Biochemist: The binder covers a largely helical surface of its target, along with neighboring strands and loops. The target is a putative acetyltransferase from Desulfovibrionaceae, and the design is a 79-residue minibinder.

Target sequence: MNIEHGTQHDYEEIIKVWEASVRATHAFVPEEYIQELRALILNSALPAVDVYLIKDQADNIMGFMGISGEMLEMLFIAPEHFRKGLGKALTTYAVDTCGVTKVDVNEQNPEAHKFYLAQGFKVTRRSPTDGMGKPYPILHMERCR

Starting design: QKISEKDLIKMLKLVEKFLESGIPALILFEFIGNGDGKKFAESIKNPRLRELFEKYRTDPKSMTKEEKEEFIKLIREAQ

Predicted structure:
Amino acid sequence: MNIEHGTQHDYEEIIKVWEASVRATHAFVPEEYIQELRALILNSALPAVDVYLIKDQADNIMGFMGISGEMLEMLFIAPEHFRKGLGKALTTYAVDTCGVTKVDVNEQNPEAHKFYLAQGFKVTRRSPTDGMGKPYPILHMERCR
Amino acid sequence: QKISEKDLIKMLKLVEKFLESGIPALILFEFIGNGDGKKFAESIKNPRLRELFEKYRTDPKSMTKEEKEEFIKLIREAQ
Repeated sequence: MNIEHGTQHDYEEIIKVWEASVRATHAFVPEEYIQELRALILNSALPAVDVYLIKDQADNIMGFMGISGEMLEMLFIAPEHFRKGLGKALTTYAVDTCGVTKVDVNEQNPEAHKFYLAQGFKVTRRSPTDGMGKPYPILHMERCR
Repeated sequence: QKISEKDLIKMLKLVEKFLESGIPALILFEFIGNGDGKKFAESIKNPRLRELFEKYRTDPKSMTKEEKEEFIKLIREAQ
């Protein structure tokens, strides 16, 4: 497994990973919305973060993350590579190499919460729930250095 | 990096679609990153639209029916 800095040359492969991950985990989102988000991810979201890639030995992108300052803003794994420790590998790199101290977690995802607790993050603040649908409270987590 | 007006309008259209379909705001901002959501908010020139966008992004539960209707109206006017 190789973790390296991503560039604009990687964006087309990155967005395929993003699309596949979103489709696999959020099937209720209409396909036309995913296509519109795709353009925003390529043109605005990816350029606004520092991108890191986790690649296999054949140089294929298995997952990526986006970092802004001390915040881990995005992390997506290709569905065929779920449950292979890639999220842990990226998060470890983010903390140890990139100086990340902060991450936000959906409270209704206890596996992610437990995962970041295991990485030394602790909840410091909880945001109010979204009142327009099912509650999705956000746990703001920080790691002491 | 500054957000282009074209991309801001595209984001506002997507927000309108999420509102109308009932998909939670938090999912949209999970997809694009919370920091990028803030940059989109900062790019909105109309102060009332910016205020409602920030409320939608950070505390959508607090939005009244009237605020949601006003938000949609202002999004449509910005297009």

Structural biologist: That surface mixes aliphatic and aromatic side chains with acidic ones. Every structure and outcome I describe is a computed view of the interface, not a laboratory measurement.

Biochemist: Start with I32K, in the binder's second helix, where Ile32 rests against target Ile41.

Structural biologist: The change is computed to be unfavorable, and the binder can no longer be placed with confidence. Lysine probably brings a charge into a spot suited to hydrocarbon. Ile32 stays.

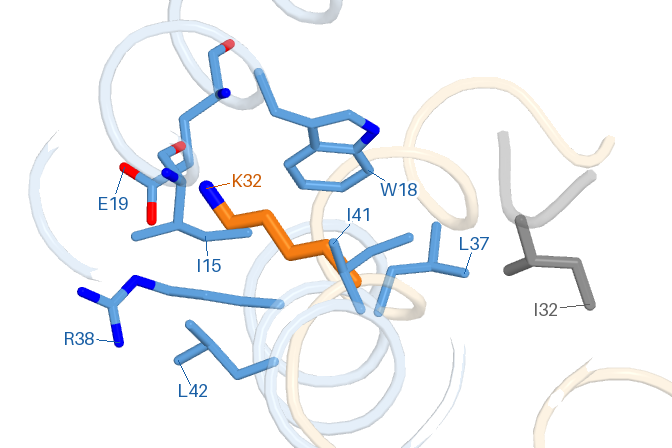
I32K near target Trp18, Leu37 and Ile41, with the old side chain gray, the new one orange and target residues blue. The close-ups each come from a single predicted structure, whose polar contacts are dashed; a bond that most other predictions lack is treated as absent in the text.

Biochemist: What about K61G? Lys61 sits in a binder loop and has no consistent contact with the target.

Structural biologist: That variant is superior by the score and becomes the best design so far. Gly61 only grazes target Thr129, Asp130 and Gly131, which explains little. Removing a long side chain may let the loops approach more comfortably.

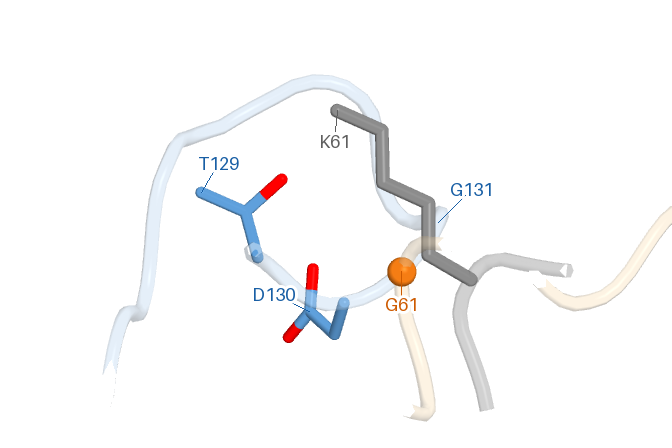
K61G with target Thr129, Asp130 and Gly131.

Biochemist: In the binder's first helix, Phe18 lies against target Tyr33. How does F18L fare?

Structural biologist: The modelled interface deteriorates sharply, leaving no reliable binding geometry. Leucine is hydrophobic too, so I infer that the size or flat face of the ring matters beside that tyrosine.

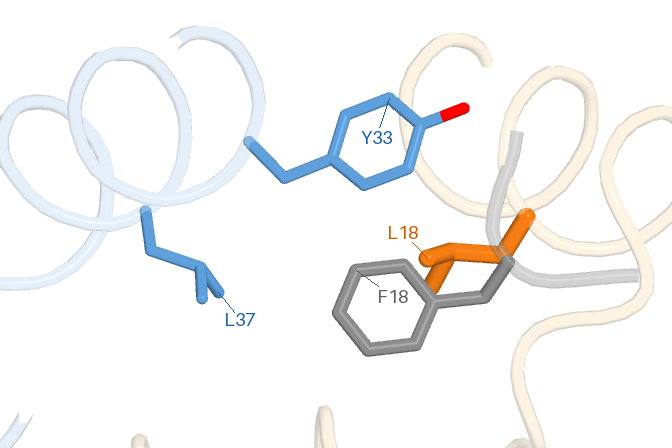
F18L beside target Tyr33 and Leu37.

Biochemist: D7I and L14H come together in that helix. Asp7 touches target Leu40, while Leu14 meets target Tyr33, Glu36, Leu37 and Leu40.

Structural biologist: The pair is far inferior by the score, and its placement is uncertain. A polar histidine may fit poorly in leucine's mostly hydrophobic seat, but this variant cannot separate the two changes. Neither is kept.

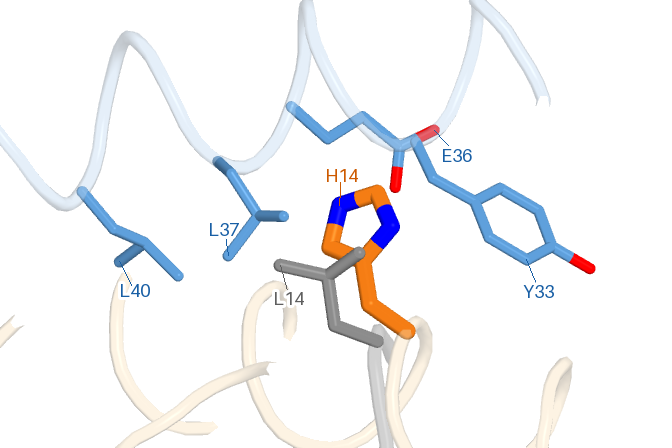
L14H among target Tyr33, Glu36, Leu37 and Leu40.

Biochemist: And E30Y? Glu30, on the binder's second helix, only brushes target His26, Phe76 and Asn106.

Structural biologist: It is computed to be strongly unfavorable, with no dependable arrangement of the complex. Light contact need not mean spare room, and a rigid tyrosine ring may be too bulky here.

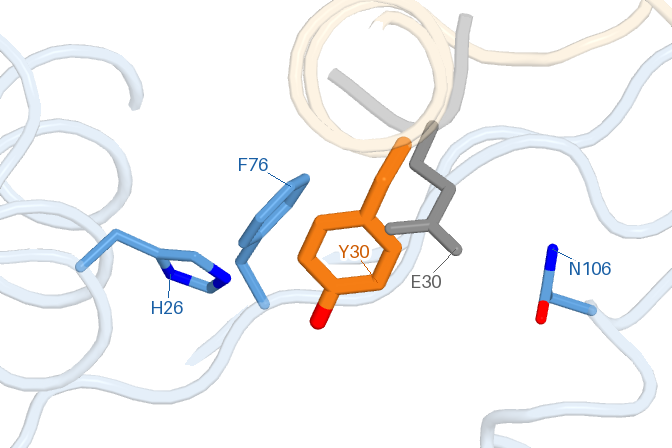
E30Y with target His26, Phe76 and Asn106.

Biochemist: Next door is F31L. Binder Phe31 has a backbone hydrogen bond with target Trp18 and nestles among target Trp18, Val22, His26, Val29 and Leu37.

Structural biologist: The modelled interface improves, and Leu31 is carried forward. It keeps the hydrogen bond and the packing with target Val22, His26 and Leu37. Binder Ile32 now reaches target Leu37 and binder Asp7 bonds to target Ser44, though binder Asn34 loses its bond to target Asp104. The smaller side chain may let its neighbors settle closer.

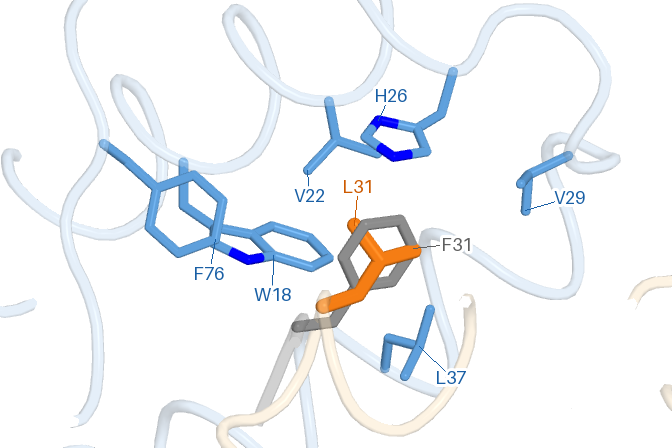
F31L among target Trp18, Val22, His26, Val29 and Leu37.

Biochemist: What does K17L do? Lys17, on the binder's first helix, forms salt bridges with target Glu32 and Glu36, plus packing and a backbone hydrogen bond with target Tyr33.

Structural biologist: This variant is markedly inferior by the score. Leu17 retains the tyrosine contacts, but the salt bridges vanish and the binder shifts on the target. The cost may come from that shift, or from losing the charge pairing with nothing to replace it.

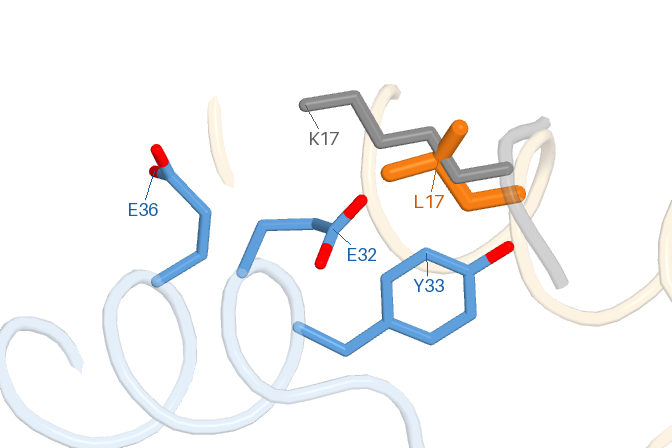
K17L beside target Glu32, Tyr33 and Glu36.

Biochemist: Take D7P. Binder Asp7 currently leans on target Leu40 and hydrogen-bonds to target Ser44.

Structural biologist: The modelled interface deteriorates. Pro7 hardly reaches either residue, and binder Ile32 leaves target Leu37, although binder Asn34 gains a backbone bond to target Glu73. Proline cannot replace the side-chain hydrogen bond and may also strain the first helix.

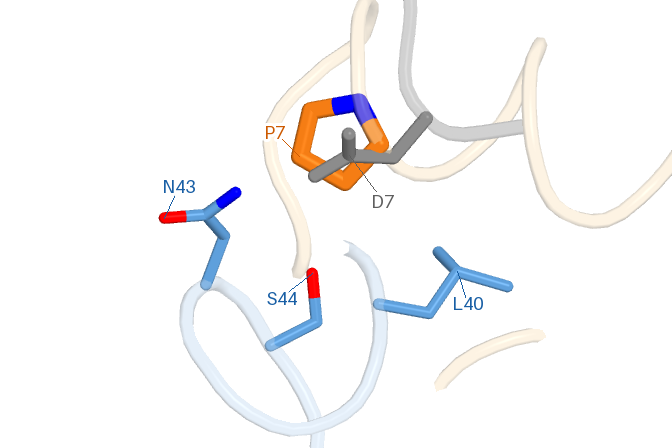
D7P with target Leu40, Asn43 and Ser44.

Biochemist: How about I32A? In the best design so far, Ile32 contacts target Leu37 and Ile41.

Structural biologist: That is computed to be highly unfavorable. Ala32 merely skims those two and target Ala45 and Met74, and binder Leu14 comes away from target Tyr33. Together with the lysine variant, this suggests a position that needs a sizable nonpolar side chain.

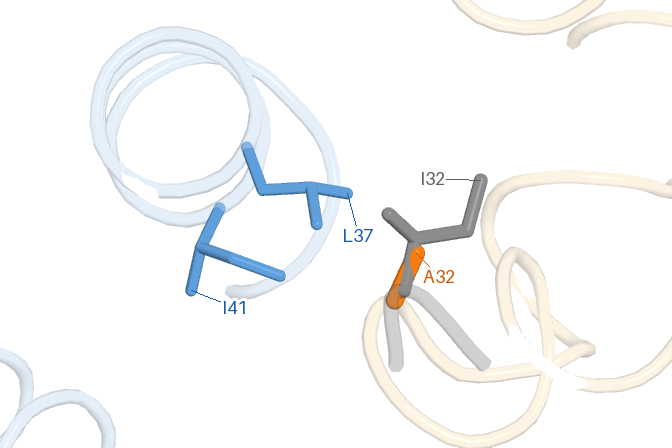
I32A beside target Leu37 and Ile41.

Biochemist: In the binder's third helix, Gly35 makes a backbone hydrogen bond to target Glu73. What happens with G35A?

Structural biologist: The change is computed to be favorable, so Ala35 joins Leu31 and Gly61. It keeps the bond and adds packing against the same glutamate, to which binder Asn34 also forms a backbone bond. Target Ser44 switches its hydrogen bond from binder Asp7 to binder Asp36. The methyl group plausibly fills a small gap while steadying the helix.

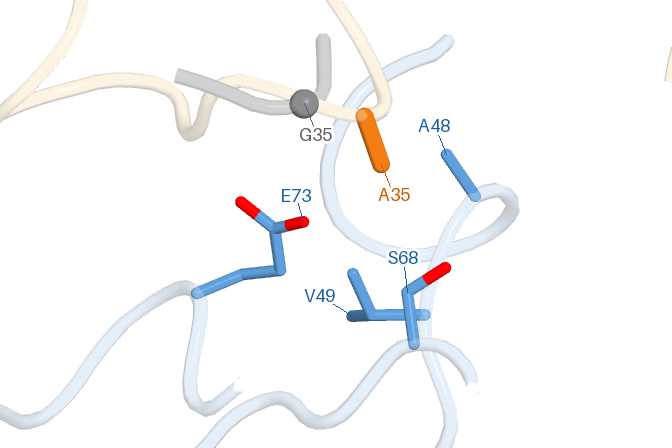
G35A with target Ala48, Val49, Ser68 and Glu73.

Biochemist: Then A35I replaces that alanine, which both touches and bonds to target Glu73.

Structural biologist: Isoleucine is inferior by the score, so alanine remains. Ile35 contacts target Ala45 and Glu73, and the binder's first helix gains some packing. However, its backbone bond disappears, as does the bond from binder Asp36 to target Ser44. A branched side chain probably holds these polar partners apart.

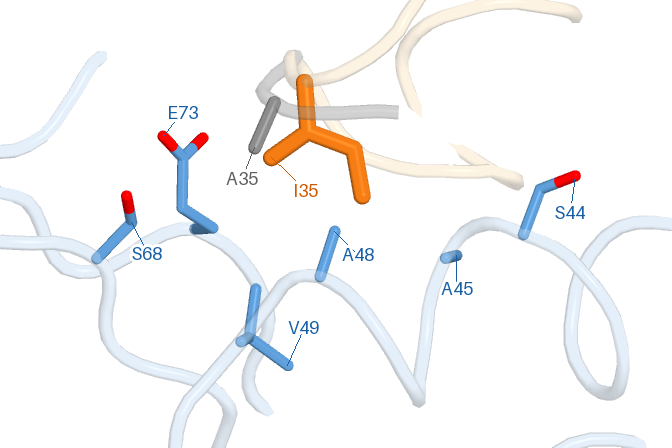
A35I among target Ser44, Ala45, Ala48 and Glu73.

Biochemist: What about K17N? Binder Lys17 still pairs with target Glu32 and Glu36 and lies along target Tyr33.

Structural biologist: The score is essentially unchanged, and lysine stays. Asn17 keeps the tyrosine contacts without the salt bridges, while binder Lys10 picks up target Glu36 and some packing is traded elsewhere. That substitute salt bridge, which the leucine variant does not gain, may offset the loss.

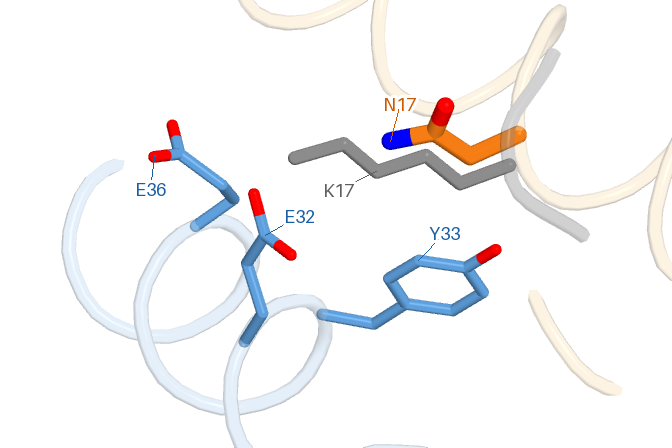
K17N with target Glu32, Tyr33 and Glu36.

Biochemist: And E30P, with binder Glu30 just within reach of target His26 and Phe76?

Structural biologist: The modelled interface deteriorates severely, and no trustworthy placement emerges. Proline lacks the backbone hydrogen that a helix relies on, so it likely distorts the segment carrying binder Leu31 and Ile32.

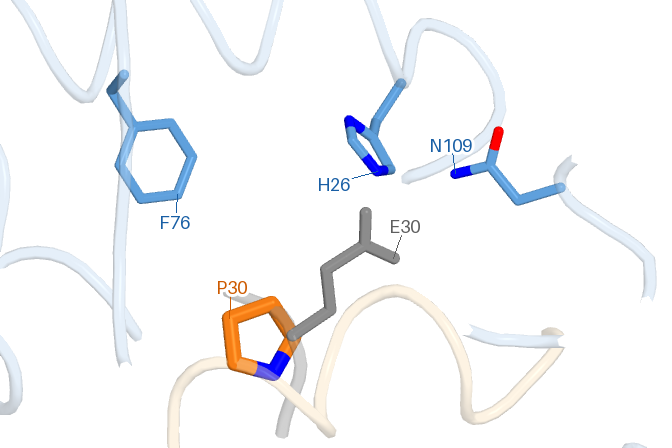
E30P near target His26, Phe76 and Asn109.

Biochemist: K17F puts a ring in place of the binder lysine that engages target Glu32, Tyr33 and Glu36. How does it compare?

Structural biologist: It comes out about level and is not adopted. Phe17 sits against target Pro30 and Tyr33, while binder Phe18, Ser21 and Ile23 lose that tyrosine. Binder Lys10 again pairs with target Glu36, and binder Asp7 bonds to target Asn43. The gains and losses appear to cancel.

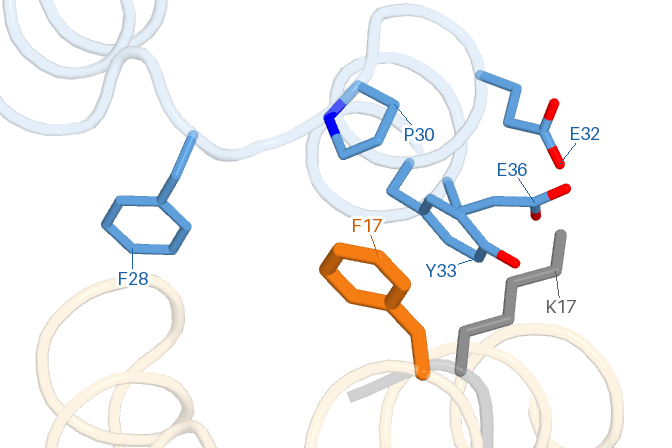
K17F among target Pro30, Glu32, Tyr33 and Glu36.

Biochemist: Consider L26N in the binder's second helix. Leu26 touches target Asn106, Tyr136 and Ile138.

Structural biologist: Asparagine is superior by the score and enters the best design so far. It stays against target Tyr136 and Ile138 and adds a hydrogen bond to that tyrosine's backbone. Its amide seems to satisfy a polar group on the target loop, which leucine cannot do.

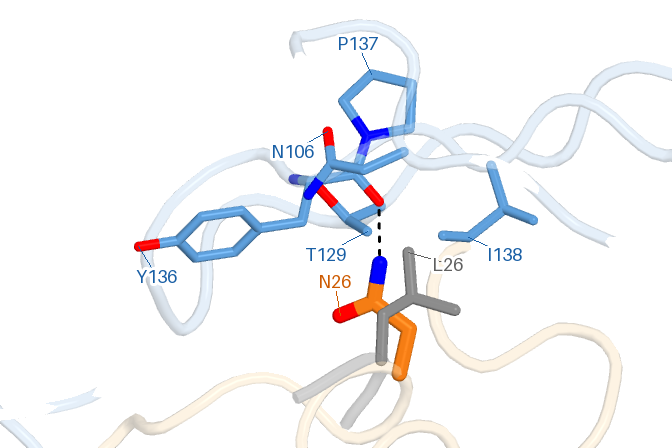
L26N with target Asn106, Tyr136 and Ile138.

Biochemist: What of L31I? Binder Leu31 now meets target Val22, His26 and Phe76 and has its backbone bond to target Trp18.

Structural biologist: The swap is computed to be unfavorable. Ile31 preserves the bond and most of the packing, exchanging target Phe76 for Trp18. Those contacts don't clearly explain the result, though branching next to the backbone may suit this helical site less well.

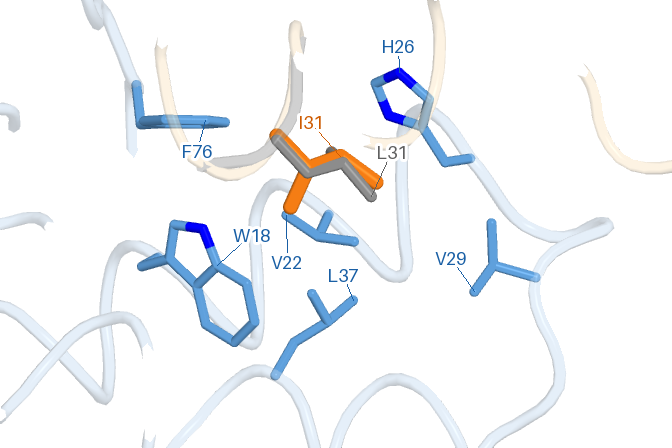
L31I among target Trp18, Val22, His26 and Phe76.

Biochemist: K10L and D36A arrive together. Lys10, in the binder's first helix, grazes target Leu40. Asp36, in its third, touches target Ser44 and Ala45 and hydrogen-bonds to the serine.

Structural biologist: The modelled interface improves, and both are kept. Leu10 lies against target Glu36 and Leu40, while Ala36 retains only target Ala45. Binder Leu14 gains target Leu40 and binder Asp7 bonds to target Asn43, though binder Lys17 and Leu31 each shed some packing. Better hydrophobic cover of target Leu40 is a plausible reason, but neither change can be credited alone.

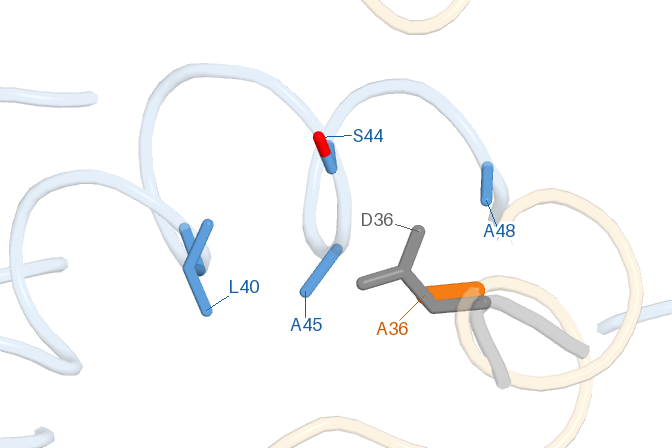
D36A with target Leu40, Ser44, Ala45 and Ala48.

Biochemist: Binder Glu30 now hydrogen-bonds to target His26. What does E30Q give?

Structural biologist: By the score there is little difference, so glutamate stays. Gln30 bonds to target Asn106 instead, and binder Leu31 regains target Phe76. A flexible polar side chain of this size apparently serves with or without a charge.

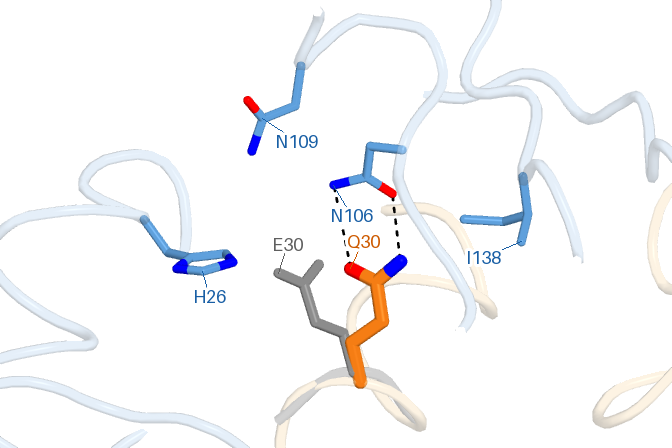
E30Q near target His26, Asn106 and Asn109.

Biochemist: And N26P with I32L? Binder Asn26 bonds to the backbone of target Tyr136 and touches target Ile138, while binder Ile32 rests on target Ile41.

Structural biologist: The combination is computed to be roughly neutral and is not carried forward. Pro26 trades the hydrogen bond for packing across target Thr129, Tyr136 and Ile138, and Leu32 turns to target Leu37 and Leu40. Binder Glu30 moves its bond from target His26 to Tyr136, perhaps compensating. Either change could be masking the other's effect.

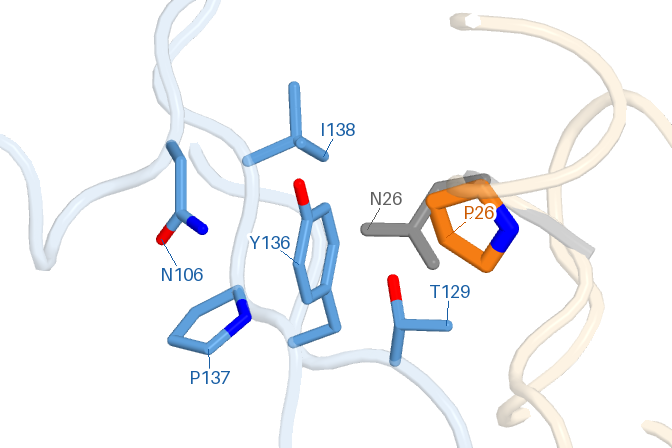
N26P with target Thr129, Tyr136 and Ile138.

Biochemist: Which design stands highest overall?

Structural biologist: The one carrying K10L, L26N, F31L, G35A, D36A and K61G. It is far superior to the start by the score, and its interface is predicted with confidence.

Its sequence: QKISEKDLILMLKLVEKFLESGIPANILFELIGNAAGKKFAESIKNPRLRELFEKYRTDPGSMTKEEKEEFIKLIREAQ

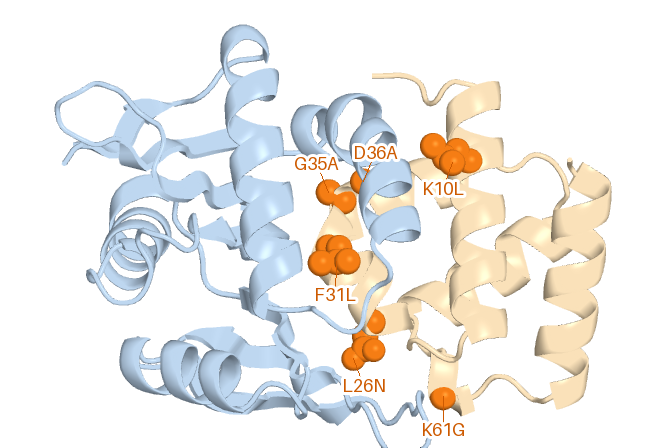
The whole final complex, with the target pale blue, the binder pale orange and side chains that differ from the start as orange spheres.

Biochemist: So what does this target want from a binder?

Structural biologist: The predictions favor well-fitted hydrophobic side chains against the target's helices. On the binder's first helix, Leu10, Met11 and Leu14 cover target Leu40, and Phe18 supplies a ring beside target Tyr33. On the second, leucine is preferred at 31, against target Val22 and His26, with a large aliphatic residue at 32 near target Leu37 and Ile41.

Around that core, they favor a binder asparagine at 26 for the backbone of target Tyr136, glutamate or glutamine at 30, alanine at 35 beside target Glu73, and glycine over lysine at 61. Binder Lys17 complements target Glu32 and Glu36. Asparagine and phenylalanine match it, but only in variants where binder Lys10 supplies a salt bridge, so that tolerance may not extend to the final design.

The predictions disfavor proline at binder positions 7 and 30, tyrosine at 30, leucine at 17 or 18, isoleucine at 31 or 35, and lysine or alanine at 32. Fit appears to count for more than added bulk.